The target is bacterial 2-amino-4-hydroxy-6-hydroxymethyldihydropteridine pyrophosphokinase.

Target sequence: MAKDAERSVVTTYWSIGTNLGNREQNLALALRCLVENANIELCGQSAIYETEPVGYTDQDAFLNAVLVLRTSLRPLELLALAQEIEARLGRERKVVWGPRPIDLDLLLYGDLQVRTDGLTVPHPRLHERKFVLVPLAELAEDQIVPGLEKAVKRLLEQCSDRAAVTRYRPVQIRWDWTKMES

Starting minibinder sequence: ELVELLKKRGGYNEIEINLLPDGDEHVVIVNLYRDGRVKRSFLFVVPADATEEEILEKVAERIKKMR

The predicted pose of the binder on its target:
């Protein structure tokens, strides 16, 4: 007998990142996989940011963004979905023995704190990473992070991460009413 | 036309439409801003050869269905 506990819809925040191959295509594929799931509603997404690797490496820069998703899925179900999407993108890229083309990390699940093997929410390094905090603040600067009891904007102000995080602009069509000719 | 629609629907003052390639298609990501903050986002898929005019028509359609 399947038990349906009453499931509430929860607001969640996700980090998405890629630094391998066609970074824009990787983002596009991941976003499509997420929104095709009937239990996921995309409610917001940050601008895309480019972040340089820490130190003196020849690694390609990451493209990073944060997503706001509403969902009735529980944290472990979300982890399984993220793993499925990451695996799917790896198969499509034919890079089955290399680094994954996309990283999906659950940052926040409502006000919940979870610590299990394989899943820690809020994400344990969220407060140490500007490539997370910058786009997250764009969406939710006043959000209090459970366990840290500080707003995202305070965490960003206190973050010692010195990596460059700059706005990335793919091919775009853009208007700003204060500057645009009618 | 699109600008007036956005002003009426939610007081938005900036729109950003990003096109991410995916084979023979583009994933179109739309961000609507008010005062530097993203207030709404949505996405849709078009053929890679879709014109700017076709993309803007789809954006307007999606904005009209909001609310």
């Amino acid at each position: 007998m399947a038990k349906d506990a009453e499931r509430s819809v929860v607001t969640t925040y996700w980090s998405i990142g890629t630094n391998l191959g066609n970074r824009e295509q990787n983002l596009a594929l991941a976003l499509r996989c997420l929104v095709e799931n009937a239990n996921i509603e995309l409610c917001g997404q940050s601008a895309i940011y480019e972040t340089e690797p820490v130190g003196y490496t020849d690694q390609d820069a990451f493209l990073n963004a944060v997503l706001v998703l509403r969902t009735s899925l529980r944290p472990l179900e979300l982890l399984a979905l993220a793993q499925e999407i990451e695996a799917r993108l790896g198969r499509e890229r034919k890079v089955v023995w290399g680094p994954r083309p996309i990283d999906l990390d659950l940052l926040l699940y409502g006000d919940l704190q979870v610590r299990t093997d394989g899943l820690t929410v809020p994400h344990p390094r969220l407060h140490e990473r500007k490539f997370v905090l910058v786009p997250l603040a764009e969406l939710a600067e006043d959000q209090i992070v459970p366990g840290l009891e500080k707003a995202v904007k305070r965490l960003l102000e206190q973050c010692s991460d010195r990596a460059a995080v700059t706005r990335y602009r793919p091919v775009q069509i853009r208007w700003d009413w204060t500057k645009m000719e009618s | 036309e699109l600008v007036e629609l956005l002003k009426k629907r939610g007081g938005y003052n900036e729109i950003e439409i990003n096109l991410l390639p995916d084979g023979d298609e583009h994933v179109v990501i739309v961000n609507l801003y008010r005062d530097g903050r993203v207030k709404r986002s949505f996405l849709f898929v078009v053929p890679a050869d879709a014109t700017e005019e076709e993309i803007l028509e789809k954006v307007a359609e999606r904005i009209k269905k909001m609310r």

All structures and outcomes here are computed predictions, not measurements.

The first mutant carries S41H in the binder's third strand. In the starting design, our reference, Ser41 rests against target Gly44 and hydrogen-bonds to the backbone of Gln45. Predicted affinity is about the same, so serine stays. Histidine gives up the hydrogen bond but lies along target Cys43, Gly44 and Gln45, and this broader contact may compensate.

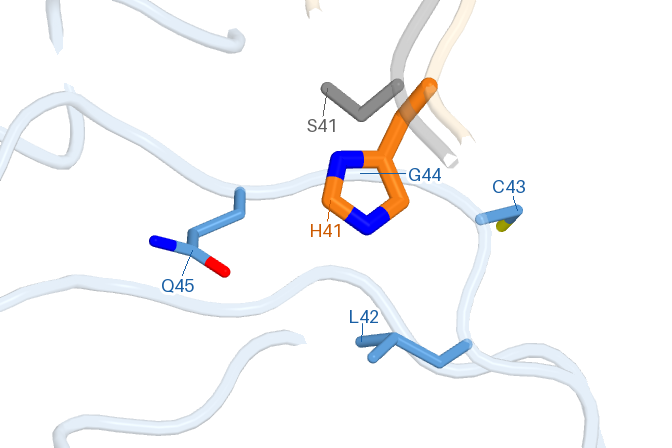
S41H beside target Leu42 to Gln45, with the old side chain in gray, the new one in orange and target residues in blue. Each close-up shows one of several predicted models, with close polar atoms joined by dashes; the discussion ignores those that don't recur across predictions.

S41N replaces the same serine, and its bond to the target backbone, with a polar amide. This mutant ranks far worse. Asparagine touches target Gly44 and Gln45 without the hydrogen bond. Histidine lost that bond too, but asparagine also misses Cys43, so it may lack compensating packing; the contacts hardly explain so large a drop.

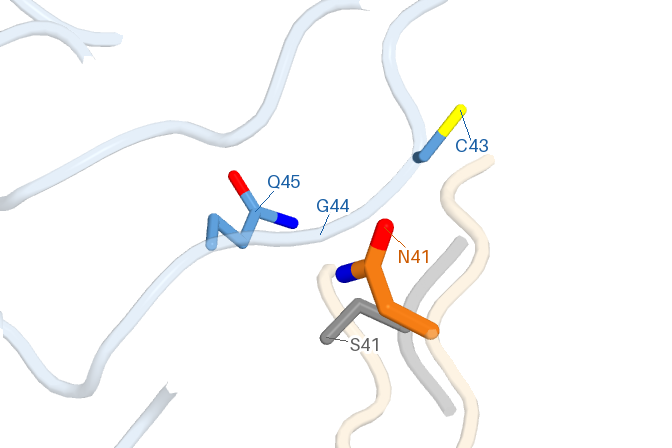
S41N with target Cys43, Gly44 and Gln45.

Further along the strand, L43R puts a charge where leucine meets target Leu31, Val35 and Leu42. The modelled interface deteriorates. Arginine still reaches Val35 and Leu42 but loses Leu31, and this hydrophobic patch is probably a poor place to shield a charged group from water.

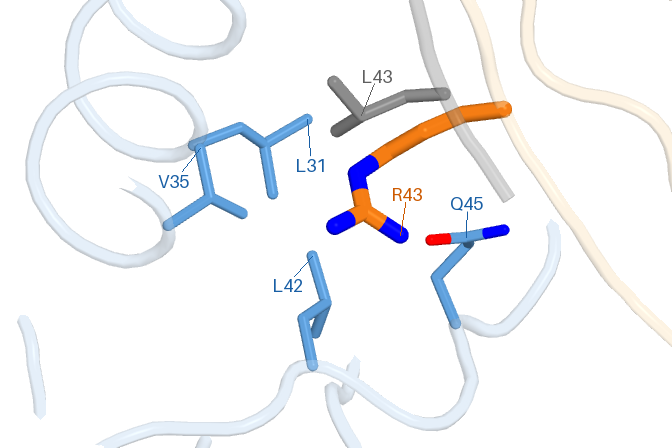
L43R with target Leu31, Val35, Leu42 and Gln45.

In the binder's second strand, Glu25 forms a salt bridge with target Arg32. Changing it to an aromatic residue, E25Y, is expected to reduce affinity. Tyrosine finds no lasting partner on the target, so the likely cost is a charge pair removed with nothing in its place.

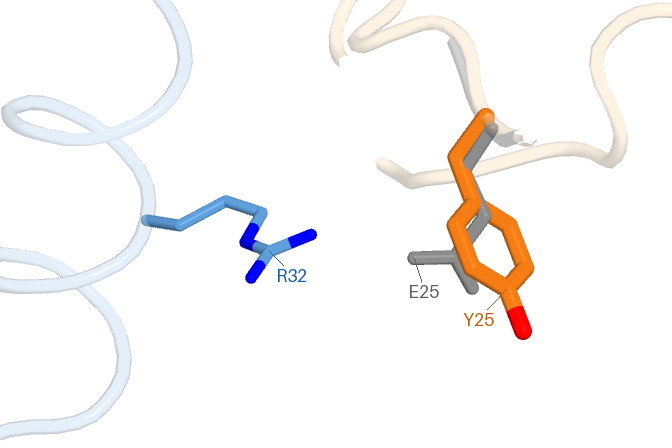
E25Y with target Arg32.

P21G edits the binder's first strand, where proline leans on target Glu24. The mutant ranks worse. Glycine only grazes target Glu24, Gln25 and Ala28. Losing the ring removes both contact surface and backbone rigidity, and either could account for the result.

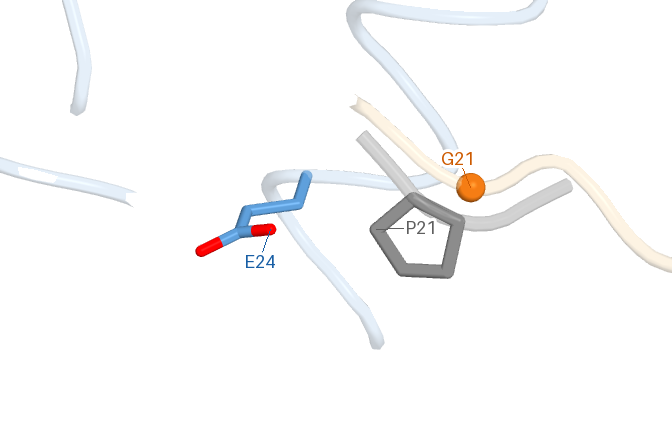
P21G with target Glu24.

I29H exchanges a second-strand isoleucine, in contact with target Leu31 and Gln45, for a polar ring. Predicted affinity is lower. Histidine keeps Gln45 but no longer reaches Leu31. As with L43R, the result suggests that this target leucine is best covered by a nonpolar side chain.

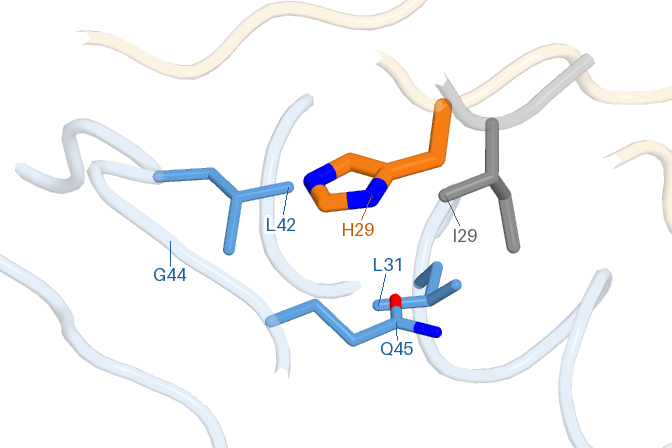
I29H with target Leu31, Leu42, Gly44 and Gln45.

Y33F removes the hydroxyl from a second-strand tyrosine that hydrogen-bonds to target Arg167. The modelled interface deteriorates. Phenylalanine makes no persistent target contact, and binder Leu19 loses its backbone hydrogen bond to target Val171. Position 33 seems to need a polar tip to engage this charged surface.

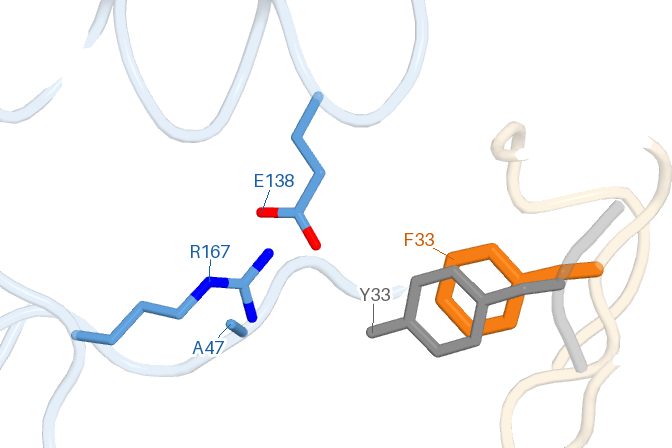
Y33F with target Ala47, Glu138 and Arg167.

Back in the third strand, R37M replaces an arginine that lies against target Glu141 and forms a salt bridge with it. This edit is expected to enhance affinity, and the mutant becomes the reference. Methionine touches both Glu138 and Glu141 of the target, while binder Tyr33 gains contact with Glu138. The added packing plausibly outweighs the salt bridge, since charge pairs can contribute little when water competes for them.

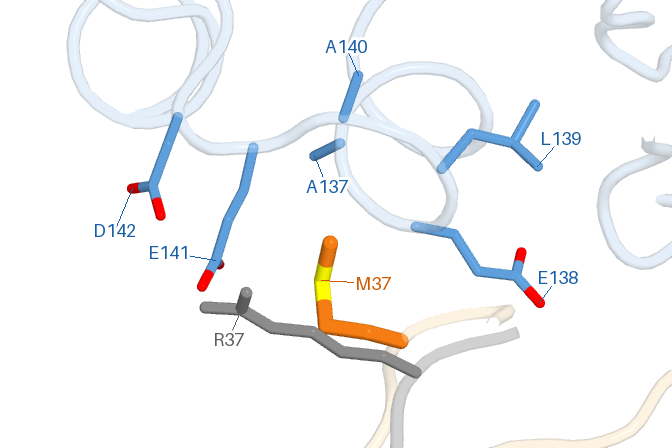
R37M with target residues Ala137 to Asp142.

N31S shortens a second-strand asparagine that hydrogen-bonds to the backbone of target Gln45. The mutant ranks better, and the edit joins R37M in the reference. Serine preserves the bond, and binder Ser41 gains a backbone hydrogen bond with target Cys43. The smaller side chain may let the binder's sheet settle more snugly against this target strand.

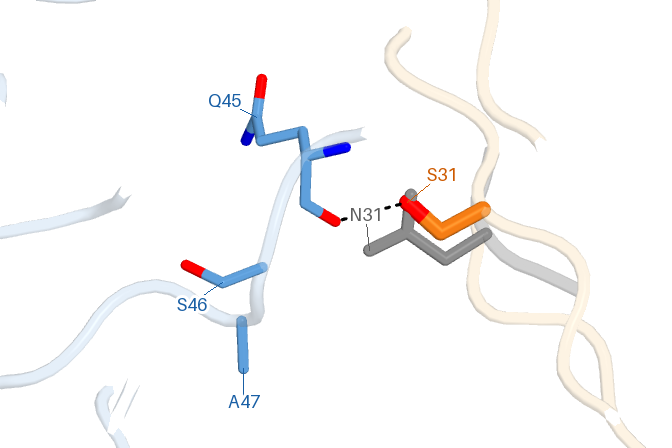
N31S with target Gln45, Ser46 and Ala47.

I17V trims a methyl group from a first-strand residue that touches target Ile173 and pairs with it backbone to backbone. Predicted affinity is essentially unchanged, and isoleucine is retained. Valine keeps both interactions. Both side chains are branched, nonpolar and suited to strands, so the extra methyl appears dispensable.

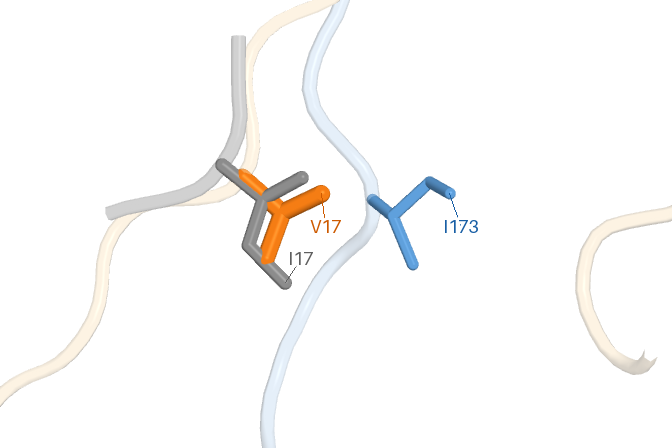
I17V with target Ile173.

Y33R returns to binder Tyr33, which in the current reference lies against target Glu138 and hydrogen-bonds to both Glu138 and Arg167. The modelled interface improves, and the reference now carries R37M, N31S and Y33R. Arginine forms a salt bridge with Glu138, apparently worth more than any repulsion from nearby Arg167. Read alongside Y33F, this suggests that polar interactions matter more here than an aromatic ring.

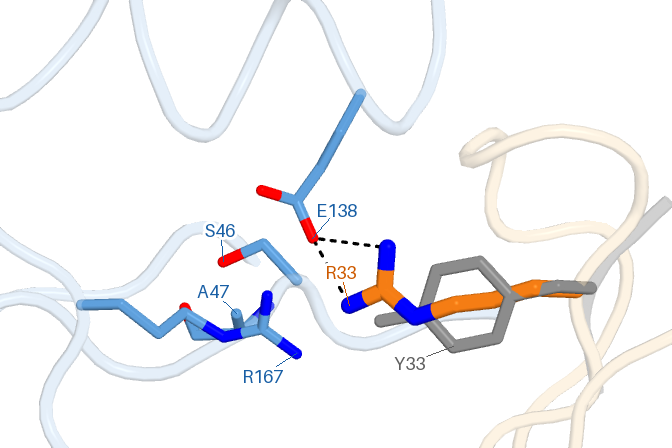
Y33R with target Ser46, Ala47, Glu138 and Arg167.

E16K reverses a charge in the first strand, where glutamate forms salt bridges with target Arg167 and Arg169 and touches Arg174. Predicted affinity is lower. Lysine still touches Arg174, but the bridges are gone and its positive charge sits close to Arg167. Attraction has probably turned into repulsion on this arginine-rich surface.

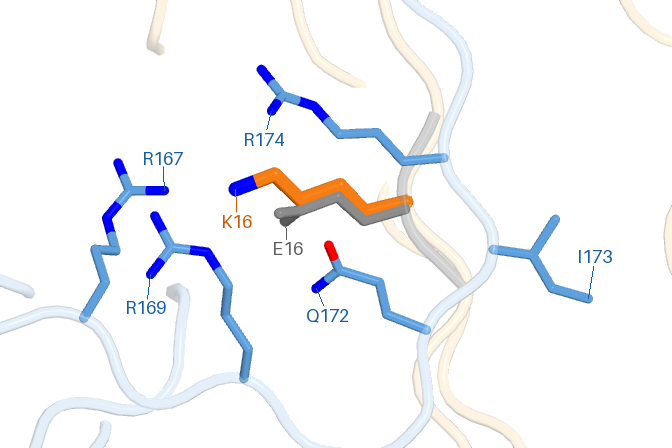
E16K with target Arg167, Arg169, Gln172, Ile173 and Arg174.

R34K swaps one basic residue for another in the second strand, where arginine has a salt bridge with target Glu181. The mutant ranks about level with the reference and is not carried forward. Lysine holds no steady contact with the target, which suggests that this bridge, near the end of the target chain, contributes little.

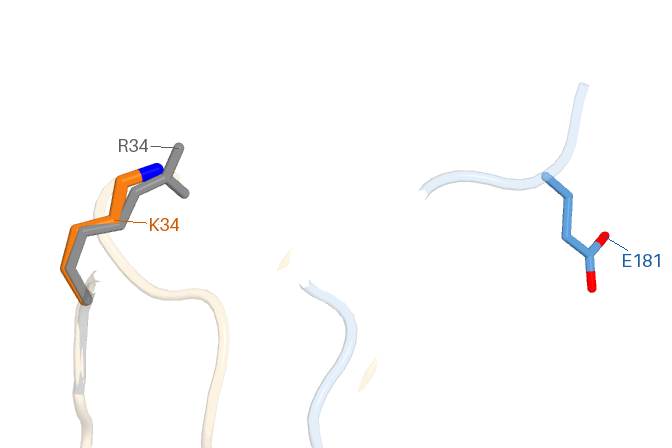
R34K with target Glu181.

L19P places proline in the first strand, at a leucine whose backbone hydrogen-bonds to that of target Val171. The modelled interface deteriorates sharply. Proline has no stable target contact, the binder shifts position, and even distant binder Asn13 loses its bonds to target Trp177 and Thr178. Proline lacks an amide hydrogen and fits poorly in regular strands, so it likely disrupts the pairing between the two chains.

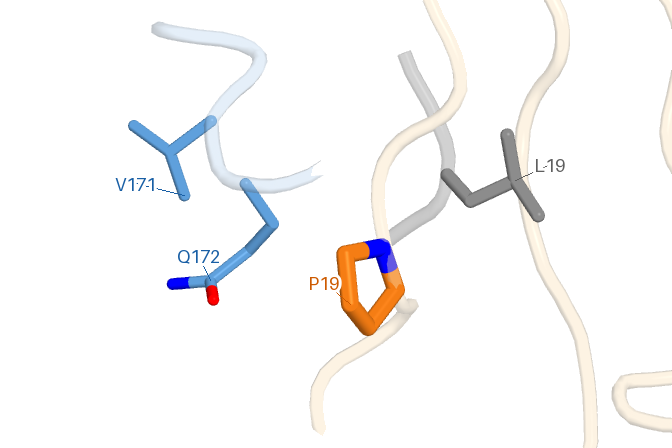
L19P with target Val171 and Gln172, showing the old binder laid onto the new pose.

Y12L edits the loop leading into the first strand, where tyrosine is linked to target Trp177 by a hydrogen bond involving backbone. The edit is expected to reduce affinity. Leucine does not stay in contact with the target; binder Lys7 also loses Trp177, and binder Asn13 loses Thr178. Tyrosine may help hold this loop in a shape that fits around the tryptophan.

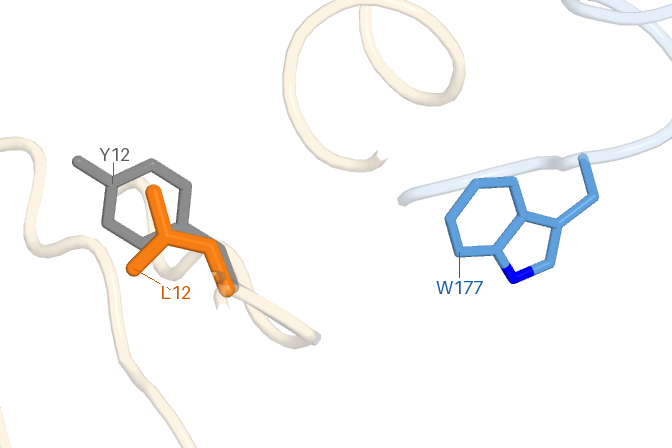
Y12L with target Trp177.

E14R reverses the charge of a first-strand glutamate that forms a salt bridge with target Arg174 while lying against the like-charged Asp176. Predicted affinity holds about steady, and the reference keeps glutamate. Arginine mirrors the arrangement, bridging to Asp176 and sitting near Arg174. Either charge meets both attraction and repulsion, which probably explains the even trade.

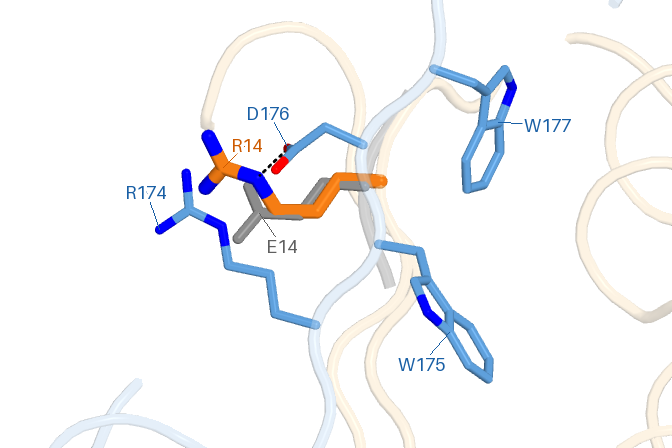
E14R with target Arg174, Trp175, Asp176 and Trp177.

The best design overall combines R37M, N31S and Y33R. It ranks far better than the starting design, and its interface is predicted with confidence.

Final minibinder sequence: ELVELLKKRGGYNEIEINLLPDGDEHVVIVSLRRDGMVKRSFLFVVPADATEEEILEKVAERIKKMR

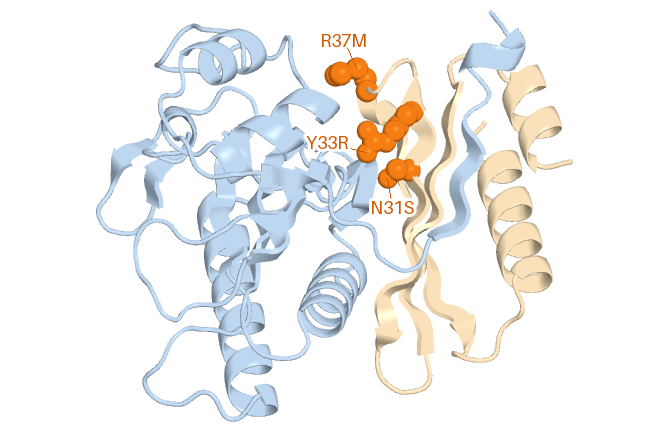
The whole final complex, with the target in pale blue, the binder in pale orange and side chains that differ from the start as orange spheres.

For this target, the predictions favor a binder whose first strand, through positions 13, 15, 17 and 19, pairs with the target backbone from Trp177 to Val171. Binder Tyr12 and Pro21 are worth keeping near its ends. Nonpolar side chains should cover the hydrophobic surfaces: binder Ile29 and Leu43 on the patch around target Leu31, and isoleucine or valine at position 17 against target Ile173. Binder Val3, Leu6, Ile15 and Leu56 cover target Trp175 and Trp177 in the model, though they were not varied.

Charges are favored at particular sites: binder Glu16 facing target Arg167 and Arg169, binder Glu25 facing target Arg32, and binder Arg33 facing target Glu138. At binder position 37, methionine is preferred to arginine, while serine suits positions 31 and 41 beside the backbone of target Gln45. Binder position 14 accepts either charge, position 34 either arginine or lysine, and position 41 histidine as well. The predictions argue against proline within the paired stretch, asparagine at 41, phenylalanine at 33, a positive charge at 16, and polar or charged replacements over target Leu31.